# Fitting a helical minibinder to an aromatic sheet

How can two helices cover exposed aromatic rings while also satisfying the polar and charged groups around them? That is the problem posed by this site on a T9SS type B sorting domain-containing protein from Chryseobacterium.

Target sequence: MRTKSGCYIGQKNFSIFNIPNAISPNADGVNDTWKISGLENYPGTEVYLYDRQGAIIYKEIIKKKPFQWDGKYDSQPVATGNYWYTIKVSDGRIYNGWLLIKNR

Starting minibinder: SKKKIKKVIRKKVKKFIKLFNKYFGGHPELRKLAEKLEKSGSLEGFEELMNAIFQFVISNGASKELKKAFNKLNDIFFELFEELEKLLA

Folding the sequences together gives this model.
Amino acid sequence: MRTKSGCYIGQKNFSIFNIPNAISPNADGVNDTWKISGLENYPGTEVYLYDRQGAIIYKEIIKKKPFQWDGKYDSQPVATGNYWYTIKVSDGRIYNGWLLIKNR
Amino acid sequence: SKKKIKKVIRKKVKKFIKLFNKYFGGHPELRKLAEKLEKSGSLEGFEELMNAIFQFVISNGASKELKKAFNKLNDIFFELFEELEKLLA
């Protein structure tokens, strides 16, 4: 690896969203909320969270504030378990993944 | 032990792929990821395939049957993490 065109040094620095796959909402200050930095730079981005049955349990359309979710649905903590997300960035990118939620 | 972990992953991959083929094996892009997972036996490949299946299910207005299949595949996927957690305890 020694030419500009074929070099893997640095791996084409590629800025992507850091999307956590686990939170533990228990008010101890550690991983209490699901935070995704940078979505606020793409207003109109849609964030969906699904339960294991495929039902939407949370939806937010990003405006100006950084995305953060406290793990509650109808003011109640969601059950401990695995959940799935879809993030439709306003520029057309789509991110899918899972989120493990561990309540006390 | 690393041998135990690899064996557990391979077992779950085998069980997963058998069910995957029944409901999702007819979809070329998903099948490609499944073949990649069979060769690698890696957690990364497992997660990649599982995410692709999820995206397929929600994007196509999946039937009740496909949603049930997805849920069974989801159970196998997360059973692996529970088993690995016990091995590392």

All structures and effects described here are model predictions, untested by experiment.

From binder helix 3, Glu47, Met50, Phe54 and Ile58 lie across the target's Trp98, Trp84 and Tyr50, while Gln55 hydrogen-bonds to target Asn96. Helix 4 sets Phe70, Phe77 and Phe78 against the two tryptophans. Its Asn74 hydrogen-bonds to target Asn82 and Trp84, and its Asp75 and Glu85 pair with target Arg52 and Lys102.

## The aromatic strands and their flanking loops

What happens when N71S shortens a polar side chain on binder helix 4? The calculation favors it, and the mutation is carried forward. Asn71 only grazes the target's Arg52 and Gln53, whereas Ser71 makes a backbone hydrogen bond to Arg52. Binder Asn51, Phe54 and Phe70 also gain contacts, suggesting that a smaller residue lets the helices settle closer.

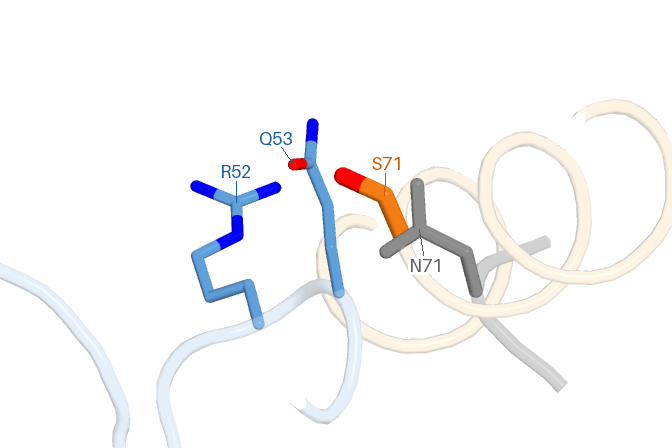
N71S beside target Arg52 and Gln53, with the old side chain gray, the new one orange and target residues blue. Only one of the repeated predictions is pictured each time, with dashes for its possible hydrogen bonds; the text counts only contacts that most of the models share.

How does leucine compare with phenylalanine on binder helix 3, in F54L? The variant scores below the best design so far. Leucine still meets target Tyr50 and Trp84 but loses Tyr85. Despite new contacts elsewhere, it probably fills this space less well than a flat ring.

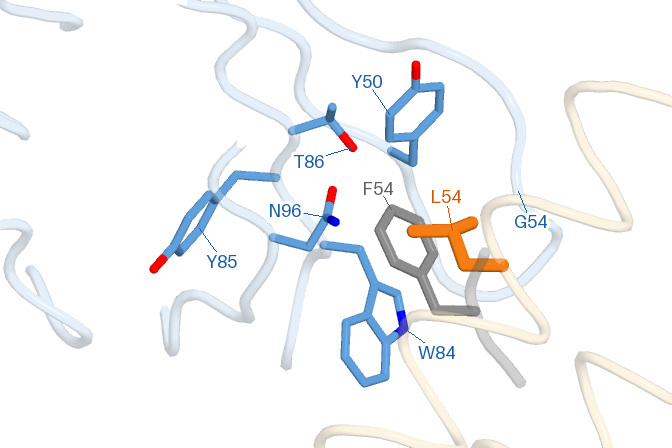
F54L among target Tyr50, Gly54, Trp84, Tyr85, Thr86 and Asn96.

What does E85M do by removing a charge from the binder? It is predicted to be neutral and is not kept. The salt bridge to target Lys102 gives way to a glancing contact, so that ion pair may contribute little, as is common near solvent.

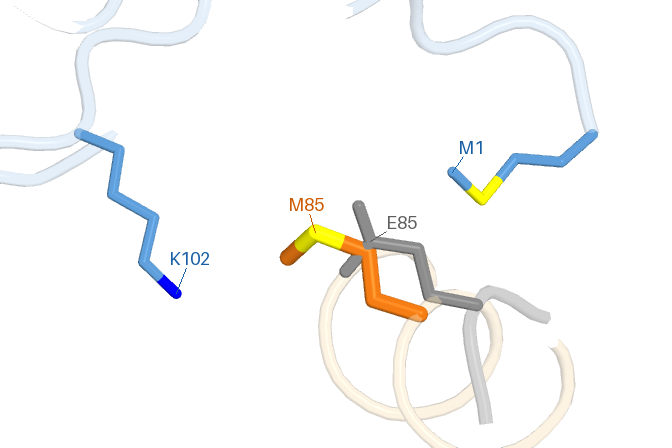
E85M with target Met1 and Lys102.

Suppose F54S/F78E makes a ring position on each binder helix polar: what follows? The calculation strongly disfavors the pair and finds no reliable placement for the binder. The original rings cover target Tyr50, Asn82, Trp84, Tyr85 and Trp98. Losing that cover is a likely cause, though neither mutation can be blamed alone.

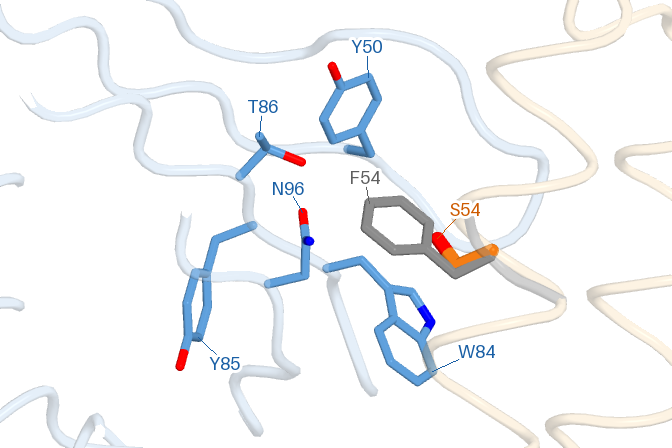
F54S, laid onto the earlier design's pose, with target Tyr50, Trp84, Tyr85, Thr86 and Asn96.

And if Q55N shortens an amide on binder helix 3? The modelled interaction is about the same, and Gln55 stays. Asparagine gives up the hydrogen bond to target Asn96 and hardly reaches it. Binder Asn51 also leaves Asn96 and the Glu85 salt bridge opens, which suggests these contacts are dispensable.

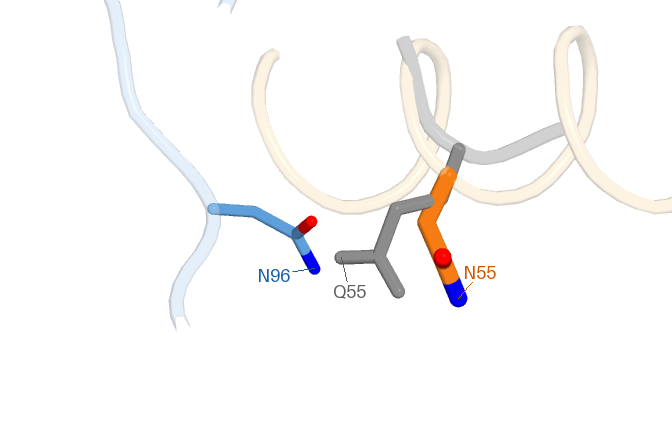
Q55N next to target Asn96.

What comes of the long, flexible side chains in F54R/F70M? This variant scores far below the best design so far. Binder Phe54 and Phe70 both rest on target Trp84, and with them replaced no dependable pose emerges. Burying arginine's charge could be costly, but its effect is not separated from methionine's.

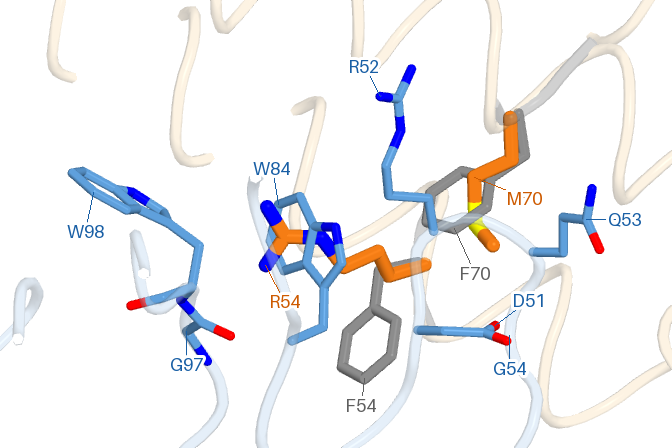
F54R/F70M, laid onto the earlier design's pose, with target Asp51, Arg52, Gln53, Gly54, Trp84, Gly97 and Trp98.

How does binder helix 4 respond to F77T/E85Q? The pair is predicted to be highly deleterious, leaving the binding geometry uncertain. It removes a ring from target Trp98 and the charge facing target Lys102. Since losing that charge is neutral in E85M, the missing Phe77 is the likelier cause.

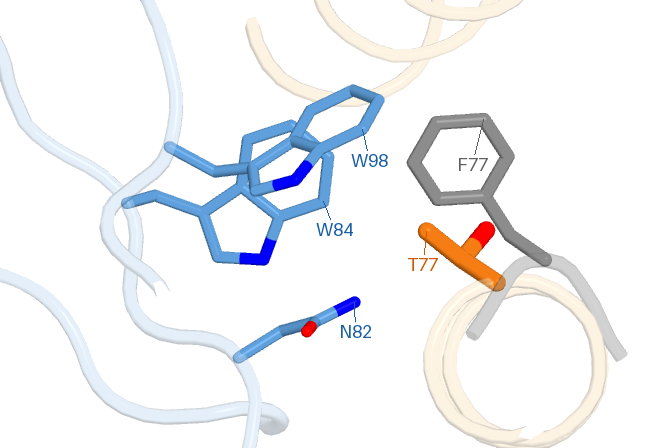
F77T with target Asn82, Trp84 and Trp98.

## Along helix 3

What about L43F, which adds a ring earlier in this binder helix? The modelled interaction gets stronger, and Phe43 is kept. Neither residue touches the target steadily, so direct contact does not explain the gain. Binder Asn51 now reaches target Trp84 and binder Phe81 reaches target Leu100, perhaps through a shift of the helices.

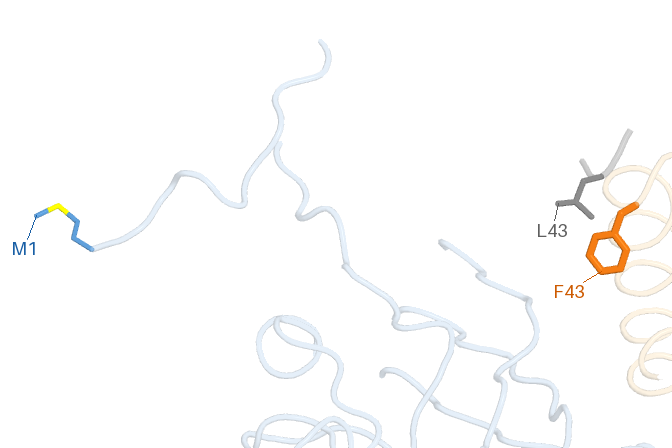
L43F with target Met1.

Where does the branched side chain of F54I leave the design? It scores below the best design so far. Of the ring's target partners, Tyr50, Trp84 and Tyr85, isoleucine retains only Trp84. New hydrogen bonds elsewhere apparently cannot compensate, and as with leucine, hydrophobicity alone seems insufficient.

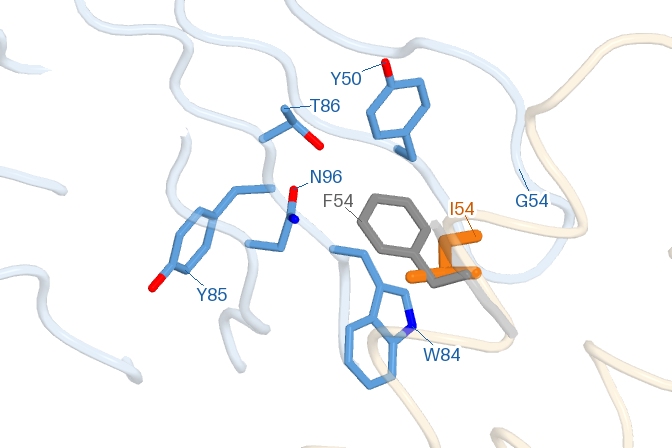
F54I among target Tyr50, Gly54, Trp84, Tyr85, Thr86 and Asn96.

## The face of helix 4

What if F78N trades a binder ring for a small amide? The modelled interaction gets much weaker. Phe78 by now spans target Gly81, Asn82 and Leu100, while asparagine reaches only Asn82. The likely cost is uncovered nonpolar surface, and binder Asn51 and Gln55 lose contacts too.

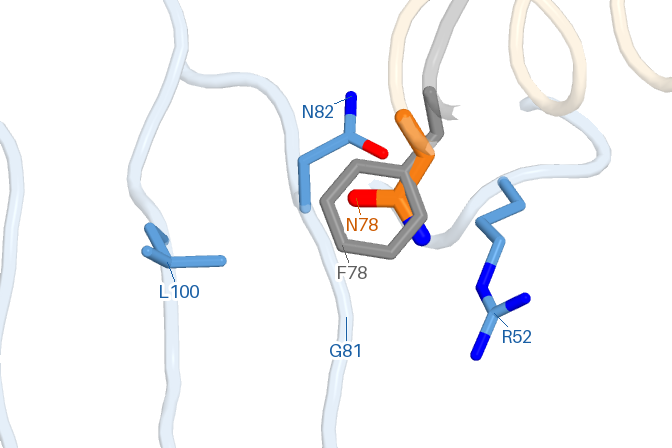
F78N with target Arg52, Gly81, Asn82 and Leu100.

How does a longer polar residue fare in S71Q? The calculation disfavors it. Binder Ser71 only brushes target Arg52 and Gln53 in the current model, whereas glutamine lies against Gln53 and hydrogen-bonds to it. The contacts do not explain the loss, though limited room beside this loop might.

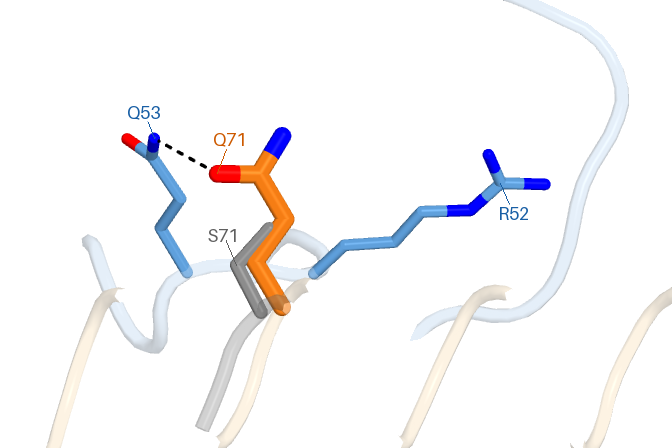
S71Q beside target Arg52 and Gln53.

And an aromatic ring there, with S71Y? It is predicted to be strongly deleterious. Tyrosine replaces serine's light touch with packing on target Gln53 and a hydrogen bond to its backbone. Meanwhile binder Asn51 loses target Trp84 and Asn96, and binder Phe54 loses target Tyr85, as though the bulk levers helix 3 away.

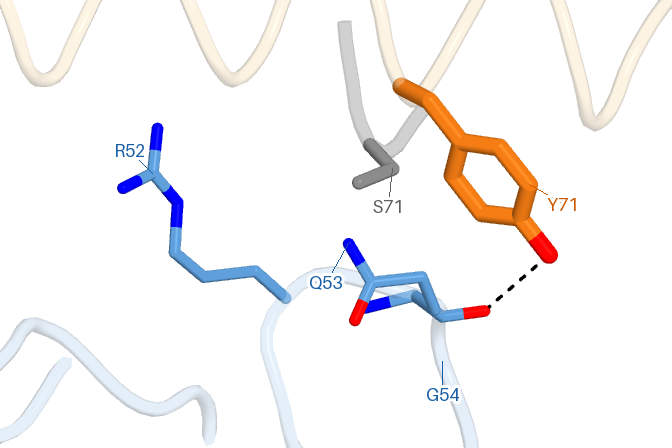
S71Y beside target Arg52, Gln53 and Gly54.

What difference does the hydroxyl of F81Y make? The variant scores about level with the best design so far and is set aside. The ring stays on target Trp98 but leaves Leu100. Elsewhere binder Ser71 gains a hydrogen bond while Asn74 and Phe78 lose contacts, changes that may roughly cancel.

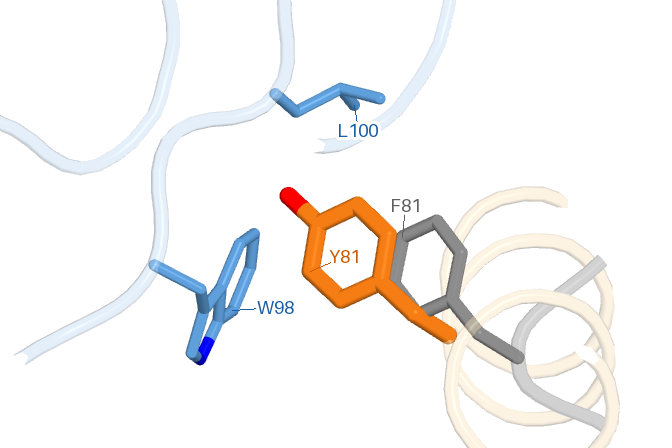
F81Y with target Trp98 and Leu100.

## Across the strands from Asn96 to Leu100

What results when N51Q/F78Y lengthens an amide on helix 3 and adds a hydroxyl on helix 4? The pair is predicted to be beneficial, and both mutations are carried forward. Binder Gln51 retains target Trp84 and Asn96, and binder Tyr78 retains target Gly81, Asn82 and Leu100. Binder Phe54 even loses target Tyr85, so the contacts leave the gain unexplained, and neither mutation can claim it alone.

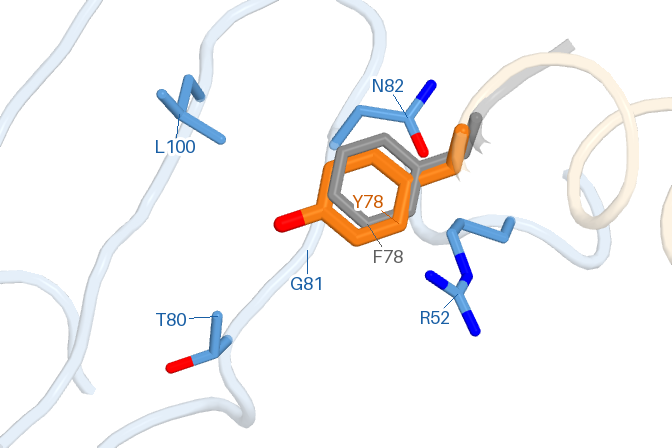
F78Y with target Arg52, Thr80, Gly81, Asn82 and Leu100.

How about V57I/F81H, with more bulk on helix 3 and a more polar ring on helix 4? The calculation shows no clear preference, and neither is retained. Unlike valine, binder Ile57 just reaches target Gln53 and Gly54. His81 keeps phenylalanine's target partners, Trp98 and Leu100, suggesting that several kinds of ring fit there.

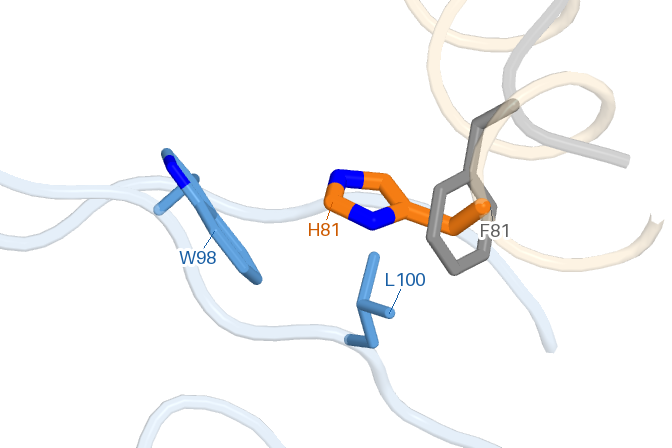
F81H with target Trp98 and Leu100.

What does a negative charge bring in Y78E? The modelled interaction becomes far weaker. Binder Glu78 forms a salt bridge with target Arg52 and a hydrogen bond to the backbone of Asn82, but it lacks tyrosine's contact with Leu100. As with F78N, a smaller polar group seems a poor substitute for a ring, even when it finds partners.

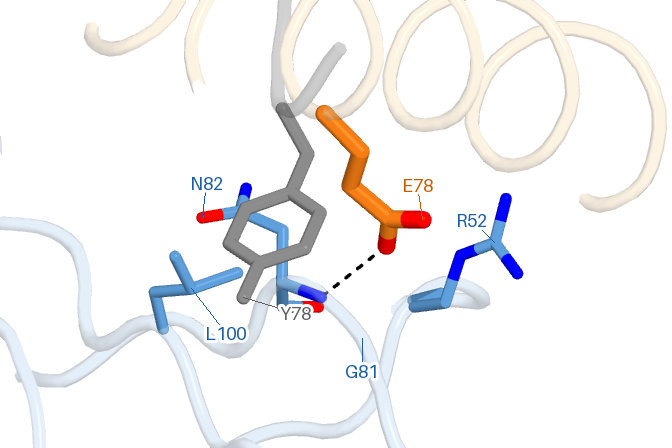
Y78E, with the old binder laid onto the new pose, beside target Arg52, Gly81, Asn82 and Leu100.

## The whole interface

The best design overall carries L43F/N51Q/N71S/F78Y. It scores far above the start, and its interface is predicted with confidence.

Final sequence: SKKKIKKVIRKKVKKFIKLFNKYFGGHPELRKLAEKLEKSGSFEGFEELMQAIFQFVISNGASKELKKAFSKLNDIFYELFEELEKLLA

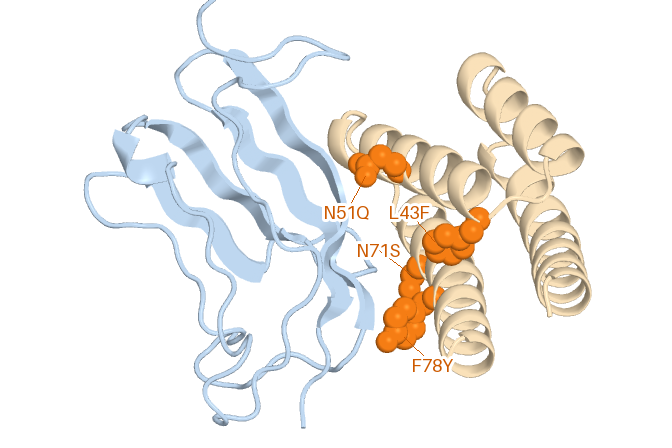
The final complex, with the target pale blue, the binder pale orange and side chains that differ from the start as orange spheres.

So what does this target want from a binder? The predictions favor aromatic cover for its strands. Binder position 54 does best with phenylalanine against target Tyr50 and Trp84, and position 78 with phenylalanine or tyrosine reaching target Leu100. Binder Phe70 and Phe77 also cover the tryptophans, although the evidence for them comes only from paired mutations.

Around this core, the calculation favors a small serine at binder position 71, phenylalanine at 43 away from direct contact, and Gln51 together with Tyr78. Binder Asn74 and Asp75 supply hydrogen bonds and a salt bridge but are never varied, while positions 55, 57, 81 and 85 tolerate the replacements tried. The changes to avoid are aliphatic residues at 54, bulk at 71, and small polar or charged residues in place of the central rings, even when they offer a new hydrogen bond or salt bridge.